# A Helical Minibinder Against a Single-Stranded DNA-Binding Protein

The target is a single-stranded DNA-binding protein from Sutterellaceae. Its site is a largely hydrophobic face of strands, together with the N-terminal segment and the C-terminal tail.

Target sequence: MLNYKSLNAVTLVGRIGSLDMRSSSNGNKFLTCSVVTESSVKENGAWTHKAVWHNVTVFGNAEKIIEKLEKGCLVMIVGSLDYRKTEKGMFCNIVADQFQILSSPTKEVQQPQSRSQPQRKAPAPAQTRPQTSSEDEELF

Starting binder, 88 residues: SREELEEEERELKRQMRQIMREIMQGIEDNQERSADHAKRAKKRGGPDDKAMEEHARKIHKSHKEMFKKAKKYSKLSERLDEVRRRLQ

Structure prediction before any mutation:
């Protein structure tokens, strides 16, 4: 939360990827989830899409949120950055202060990842079909 | 009737698009506020506790307003889902 001499605030509007309900040692429930945000960036004169995955932790009201939350939901989150230095590098997490589900997953995205390998993809040629699946479709 | 549901669907979509634009404008406004804050601090030659508190308060107020809009968007989205189910 804000204090009077500094500001640590992050706003996200994006889609839920994974989600997991966890319990602390005291028995309190909390939610961890991933949220993807996408932007269009121009590199070498061509537009490309950059997806950024954020780790989000929700304390408080986690049980009520999980009842309506599923993969693909559009959400709005306000929270704070929480960094931890480890021997392996910097770990970044966002602790949510406010969490609002905006809409259910779209039915237009029904492709299970069967037959498709999860992989680090080589850049696609710029002259593929112009529509990317998410950006060229209506949100509704 | 089907015609009434189709009209409601169009109106819901229109309202939801408008609300999303307002939310995104609020985010952009906050980015501009932060840039202006940094510019004024540079001209002043360093941070100012009172100016930081005012900046933080404005950001918090803006977030509250955006979440009121987000709640309205969510309710319209639930109604849109219901209308679409009835049109099937």
């Amino acid at each position: 939360m804000l204090n009077y001499k500094s500001l640590n605030a992050v706003t996200l509007v994006g889609r839920i990827g994974s989600l997991d309900m966890r319990s602390s040692s005291n028995g309190n429930k909390f939610l961890t989830c991933s949220v993807v945000t996408e932007s269009s960036v121009k590199e070498n004169g061509a537009w490309t899409h950059k997806a950024v995955w954020h780790n989000v932790t929700v304390f408080g009201n986690a049980e009520k949120i999980i009842e309506k939350l599923e993969k693909g939901c559009l959400v709005m989150i306000v929270g704070s950055l929480d960094y931890r230095k480890t021997e392996k590098g910097m770990f970044c997490n966002i602790v949510a202060d406010q969490f609002q589900i905006l809409s259910s997953p779209t039915k237009e995205v029904q492709q299970p990842q069967s037959r498709s390998q999860p992989q680090r993809k080589a850049p696609a040629p710029a002259q593929t079909r112009p529509q990317t699946s998410s950006e060229d479709e209506e949100l509704f | 009737s089907r015609e009434e549901l189709e009209e409601e669907e169009r109106e819901l979509k229109r309202q939801m698009r408008q609300i999303m634009r307002e939310i995104m404008q609020g985010i952009e406004d906050n980015q501009e506020r932060s840039a202006d804050h940094a510019k004024r601090a540079k001209k002043r030659g360093g941070p100012d506790d009172k100016a930081m508190e005012e900046h933080a308060r404005k950001i918090h107020k803006s977030h509250k307003e955006m979440f009121k809009k987000a709640k309205k968007y969510s309710k319209l989205s639930e109604r849109l889902d219901e209308v679409r189910r009835r049109l099937q």

All structures and binding effects described here are predicted by computation, and none is measured in a laboratory.

The binder's second helix runs from target Lys5, across Met76 and Gln100, to Ser103. Its first helix meets target Thr11, Val13 and Met76, and both reach target Phe140 in the tail. Replacements are always made in the binder's current lead, initially the starting sequence.

## The strand face and the tail

Q: How does design 1, with Ala70Val and Arg84Met, fare?

A: The calculation strongly disfavors it. Ala70 rests on target Gln100, while valine also reaches target Met76 and Leu102. Met84 gives up arginine's contact with target Phe140, as do three first-helix residues. The extra packing may amount to crowding, though neither replacement is tested alone.

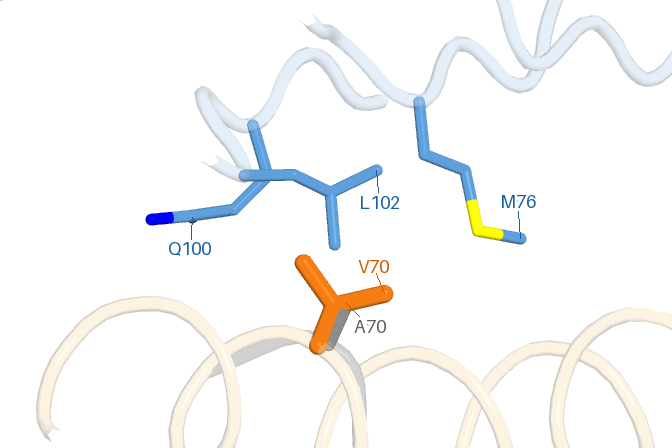
Ala70Val beside target Met76, Gln100 and Leu102, with the old side chain gray, the new one orange and target residues blue. In every panel, a dashed line is a polar contact in that particular model; a bond that most other predictions lack is treated as absent in the text.

Q: What follows from His60Arg, Ala70Leu and Tyr73Glu in design 2?

A: A large predicted loss, with no reliable placement of the binder. The original residues touch target Leu2, Gln100 and Leu102, respectively. Leucine may be too bulky at 70, and glutamate is a poor chemical match for target Leu102.

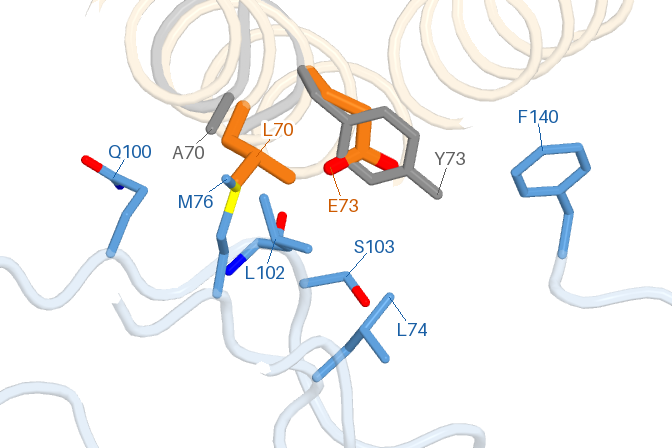
Ala70Leu and Tyr73Glu, overlaid on the earlier pose, near target Met76, Gln100 and Leu102.

Q: Design 3 combines Lys13Arg, Met20Gln and Glu53Asp. What is the result?

A: It is disfavored by the calculation. Position 13 trades target Phe140 for glancing contacts with Glu137 and Leu139. Position 20, formerly brushing target Leu74 and Leu102, now meets Leu139 and hydrogen-bonds to Phe140's backbone. Asp53 bonds to the backbone of target Tyr4, where glutamate only packed. Binder Met24 leaves target Val13, so the new bonds may come at the expense of hydrophobic packing.

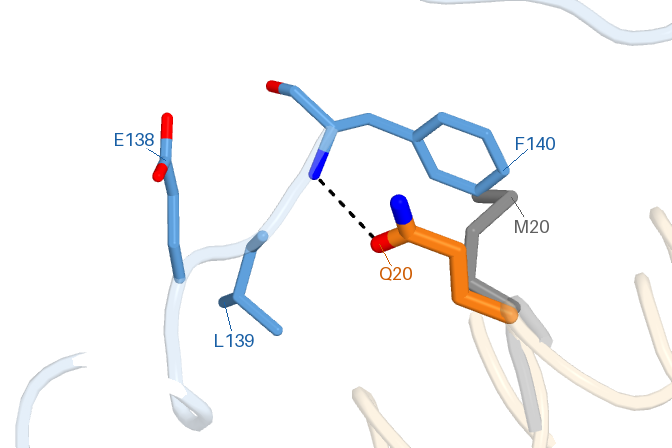
Met20Gln near target Glu138, Leu139 and Phe140, with the old binder overlaid on the new pose.

Q: Where do Met24Ile, Met66Arg and Asp81Glu leave design 4?

A: At a large predicted loss, in a shifted pose. Ile24 loses methionine's contact with target Val13, and Arg66 only grazes target Met76, on which methionine rested. Glu81 turns a faint contact with target Ser104 into a hydrogen bond, which apparently cannot offset the looser packing.

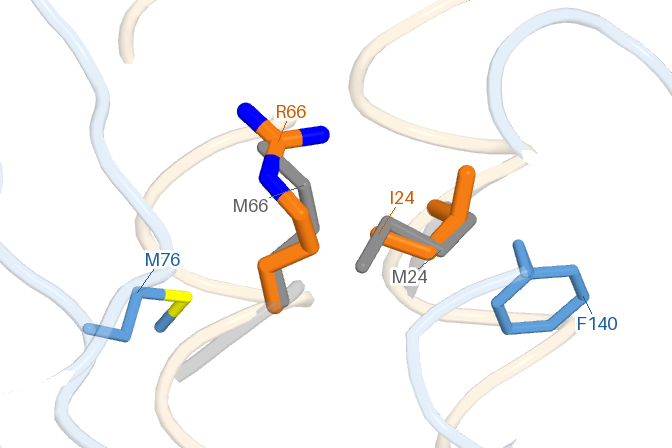
Met24Ile and Met66Arg with target Met76 and Phe140, the old binder overlaid on the new pose.

## Along the second helix

Q: How does design 5 do with Asp49Asn, Tyr73Phe and Asp81Pro?

A: It is strongly disfavored by the calculation. Neutral Asn49 loses the salt bridge to target Lys5. Phe73 keeps tyrosine's contact with target Leu102 and adds Phe140. Pro81 drops a faint contact with target Ser104 and, lacking a backbone NH, may disturb the helix. The lost charge and the proline are both plausible causes.

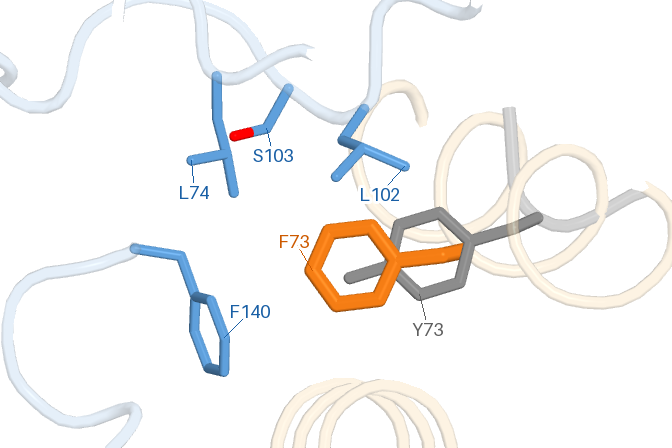
Tyr73Phe among target Leu74, Leu102, Ser103 and Phe140.

Q: What do His60Lys, Met66Ile and Glu78Lys bring to design 6?

A: A predicted loss. Lys60 leaves target Leu2, and the first helix releases target Phe140, while Ile66 preserves packing on target Met76. Glu78 lies near target Lys68, so the switch to lysine puts two positive charges together, a likely penalty.

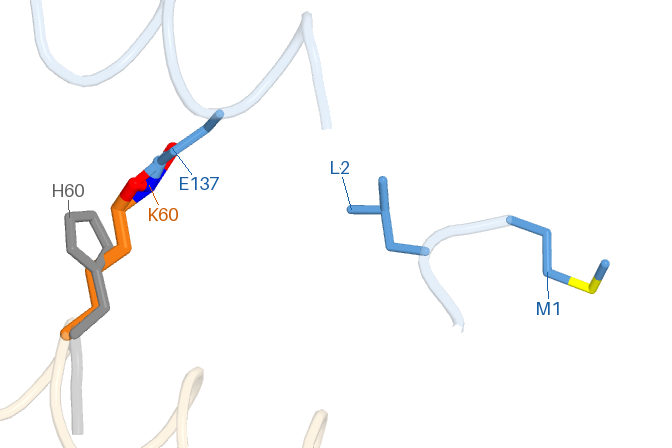
His60Lys with target Met1, Leu2 and Glu137.

Q: Design 7 carries Met52Tyr, His63Ser and Ser74Val. What happens?

A: The calculation strongly disfavors it and finds no dependable pose. In the current lead, Met52 lies on target Lys5 and Ser6, His63 bonds to target Thr11 and packs against Val78, and Ser74 bonds to the backbone of target Ile101. Serine probably lacks histidine's reach, and valine has no hydroxyl to offer.

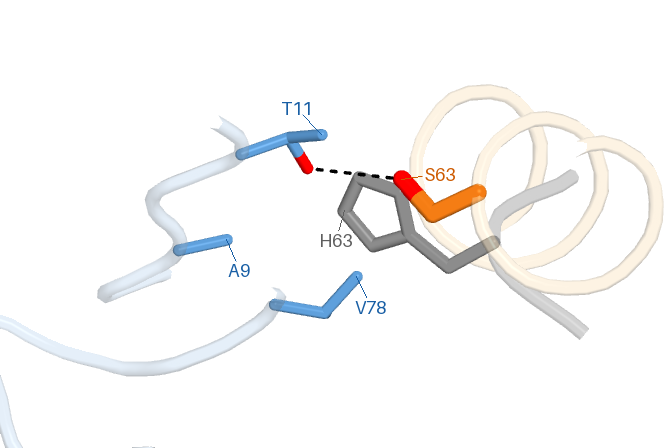
His63Ser near target Ala9, Thr11 and Val78.

Q: What comes of Ala56Ile, Ala70Thr and Arg84Met in design 8?

A: The predicted loss is large, and the pose moves. Position 56 exchanges target Leu2 for Tyr4, Ser6 and Leu7. Thr70 adds target Met76 and Leu102 to Gln100, while Met84 again lets go of target Phe140. As in design 1, a branched residue at 70 accompanies Arg84Met, so their effects remain entangled.

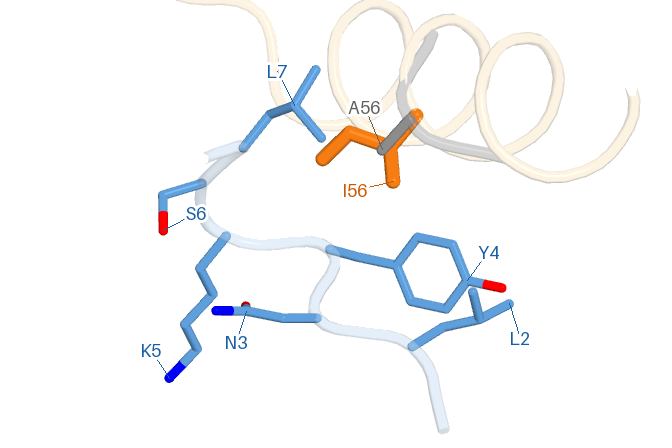
Ala56Ile beside target Leu2, Tyr4, Ser6 and Leu7.

Q: How does design 9, with Arg17Lys and Met52Gln, compare?

A: The prediction is essentially unchanged, and the current lead stays. Lys17 loses arginine's contact with target Phe140, as do binder Lys13 and Met16. Gln52 only skims target Tyr4 and Lys5, where methionine packed on Lys5 and Ser6. This suggests that the first helix's hold on the tail matters little.

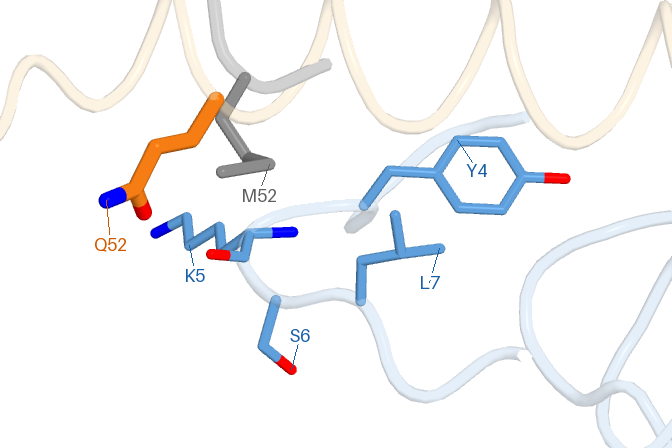
Met52Gln alongside target Tyr4, Lys5, Ser6 and Leu7.

Q: What is the effect of Met66Pro and Ser77Leu in design 10?

A: A large predicted loss, and the complex cannot be modelled with confidence. Met66 normally covers target Met76, and Ser77 sits against target Ser103. Proline probably distorts the middle of the binding helix, and leucine may overfill the serine's space.

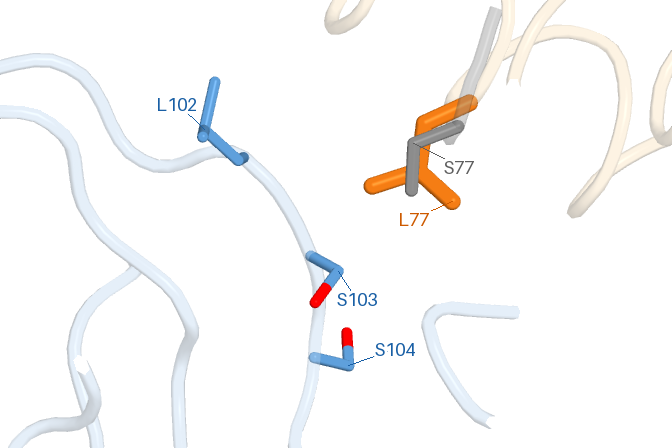
Ser77Leu next to target Leu102, Ser103 and Ser104.

## The target's N-terminal segment

Q: Design 11 introduces Met16Ser, Asp49Leu and Glu53Gln. How does it fare?

A: It is heavily disfavored by the calculation. Ser16 loses target Phe140, and Gln53 loses target Tyr4. Leu49 packs on that tyrosine but forfeits the salt bridge to target Lys5. Both designs lacking Asp49 show large predicted losses, which hints that its charge matters.

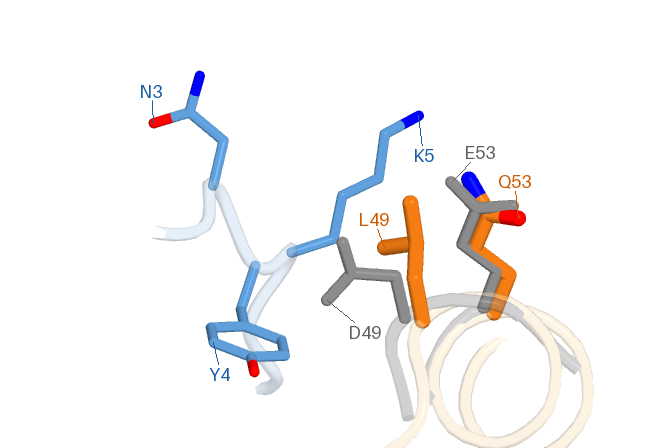
Asp49Leu and Glu53Gln with target Asn3, Tyr4 and Lys5.

Q: What do Glu53Ser and Ala56Val do in design 12?

A: They give a predicted gain, and this design becomes the current lead. Ser53 hydrogen-bonds to the backbone of target Tyr4, a residue glutamate only leaned on. Position 56 moves from target Leu2 to Tyr4 and Leu7, hydrophobic partners suited to valine. Binder Arg57 also engages target Met1, Leu2 and Asn3. The pair may seat this segment more snugly, but similar contacts appear in designs 3 and 8 without a predicted gain, so neither replacement earns sole credit.

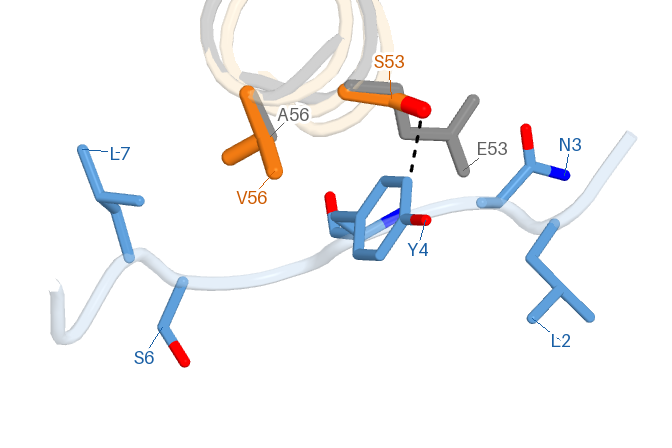
Ala56Val and Glu53Ser near target Tyr4, Ser6 and Leu7, with the old binder overlaid on the new pose.

## Around target Met76 and Gln100

Q: How does design 13 respond to Phe67Val and Asp81Leu?

A: The calculation disfavors it. Phe67 spans target Met76, Ile77, Val78, Gln98, Phe99 and Gln100, whereas valine reaches only the two glutamines. Binder Ile23 also slips off target Met76. Position 81 just brushes target Ser104 either way, making the missing ring the likelier cause.

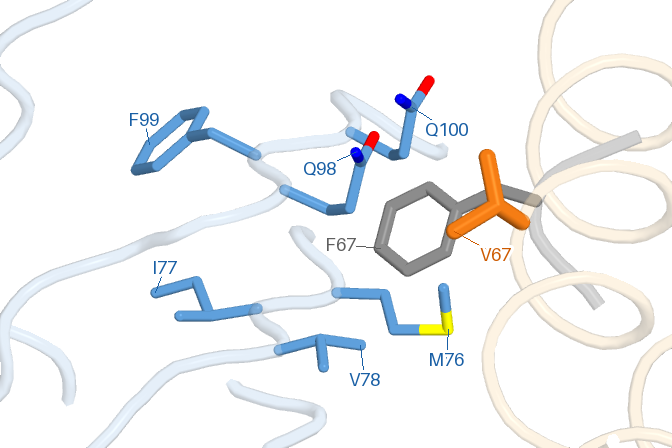
Phe67Val against target Met76, Ile77, Val78, Gln98, Phe99 and Gln100.

Q: Design 14 has Glu6Leu, Met66Gln and Lys71Arg. What is the outcome?

A: It is favored by the calculation and takes over as the current lead. Position 6 has no lasting target contact before or after. Gln66 packs on target Met76 as methionine does, and Arg71, like lysine, only grazes target Gln100. Binder His63 even loses its bond to target Thr11. These contacts do not explain the predicted gain.

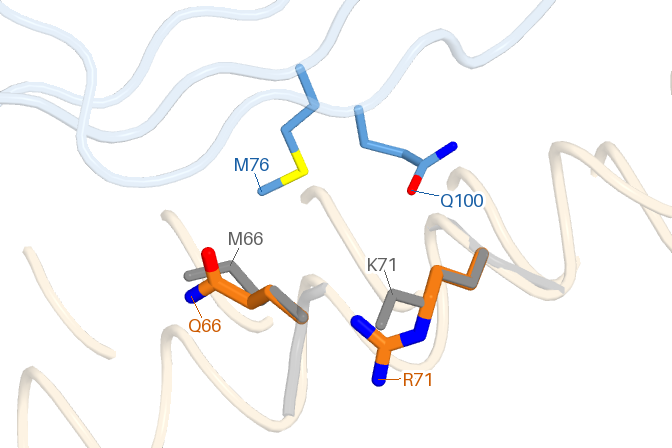
Met66Gln and Lys71Arg near target Met76 and Gln100.

## The interface and its surroundings

Q: What about Ile19Thr, Glu32Gln and Lys72Arg in design 15?

A: There is no appreciable predicted change, and they are not carried forward. None of these positions holds a steady contact with the target before or after, which fits the result.

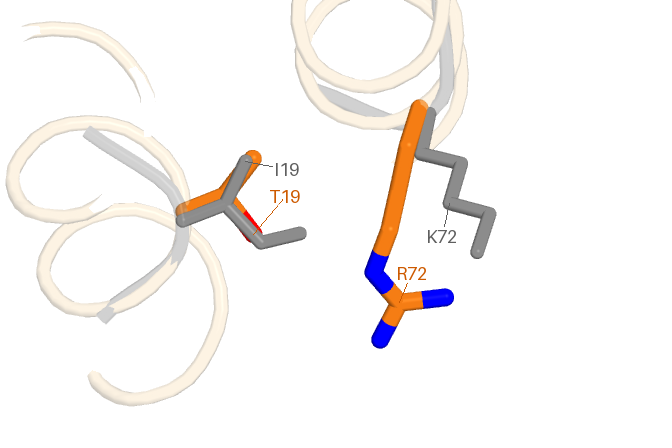
Ile19Thr and Lys72Arg, with the old binder overlaid on the new pose and no target residue close enough to draw.

Q: How do Met52Tyr, Ala70Glu and Arg71Phe affect design 16?

A: They bring a large predicted loss and leave the pose uncertain. In the current lead, Met52 contacts target Lys5 and Ser6, Ala70 rests on target Gln100, and Arg71 skims it. Both designs with Tyr52 and all four that enlarge Ala70 are strongly disfavored, so crowding is plausible at either position.

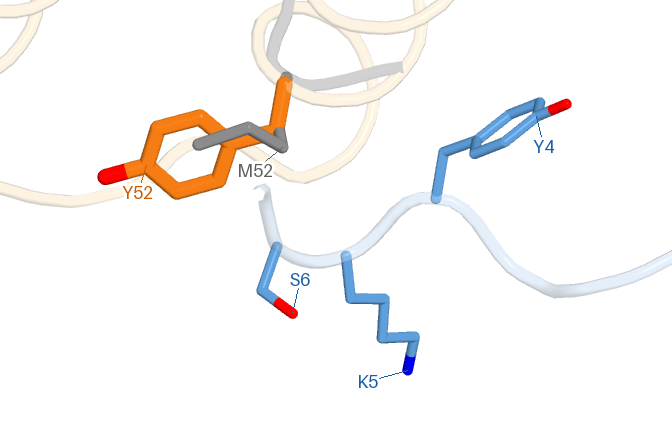
Met52Tyr, overlaid on the earlier pose, beside target Tyr4, Lys5 and Ser6.

Q: Design 17 makes Ile23Asp, Val56Leu and Arg71Asn. What results?

A: The calculation strongly disfavors it, yielding no trustworthy pose. Aspartate puts a charge where Ile23 packs on target Met76, probably a costly mismatch. Leucine may fit less well than Val56 against target Tyr4 and Leu7. Asn71 replaces a residue with only a marginal contact to target Gln100.

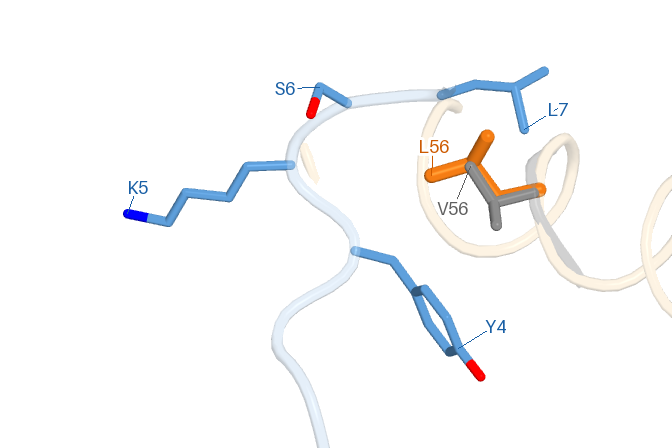
Val56Leu, overlaid on the earlier pose, with target Tyr4, Lys5, Ser6 and Leu7.

Q: How does design 18, with Lys42Ala, His60Lys and Gln66Leu, compare?

A: It comes out about level in the calculation, so the current lead stands. Position 42 has no steady target contact either way. Lys60 keeps histidine's packing on target Tyr4, and Leu66 keeps glutamine's on target Met76. Both positions seem to accept polar or otherwise differing side chains that preserve the contact.

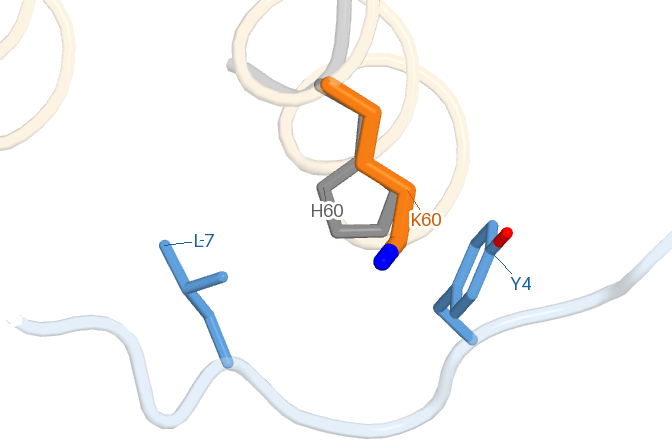
His60Lys beside target Tyr4 and Leu7.

## What the target wants

Design 14 is the best overall, a predicted gain over the start with a confidently modelled interface. It carries Glu6Leu, Glu53Ser, Ala56Val, Met66Gln and Lys71Arg.

Final sequence: SREELLEEERELKRQMRQIMREIMQGIEDNQERSADHAKRAKKRGGPDDKAMSEHVRKIHKSHKEQFKKARKYSKLSERLDEVRRRLQ

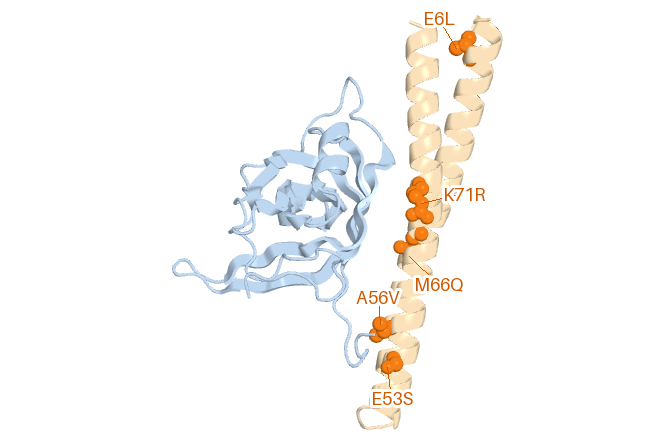
The final complex, with the target pale blue, the binder pale orange and side chains that differ from the start as orange spheres.

On the strand face, the predictions favor a large aromatic ring at binder position 67, with hydrophobic Ile23, Met24 and Ile27 covering target Met76, Val13 and Thr11. Nearby they favor keeping Ala70 small, His63 against target Val78, Tyr73 on target Leu102, and serines at 74 and 77 along target Ile101 and Ser103. Position 66 accepts methionine, glutamine or leucine against target Met76.

At the target's N-terminal segment, they favor binder Ser53 and Val56 together, one bonding to the backbone of target Tyr4 and the other packing on Tyr4 and Leu7. Acidic binder residues at 49 and 78 complement target Lys5 and Lys68. Contacts with the target's tail appear dispensable and are absent from the final model.

Because replacements come in groups, these preferences are inferences. The predictions argue against bulk at binder position 70, tyrosine at 52, a charge at 23, a positive charge facing target Lys68, loss of the acid at 49, and proline within the second helix.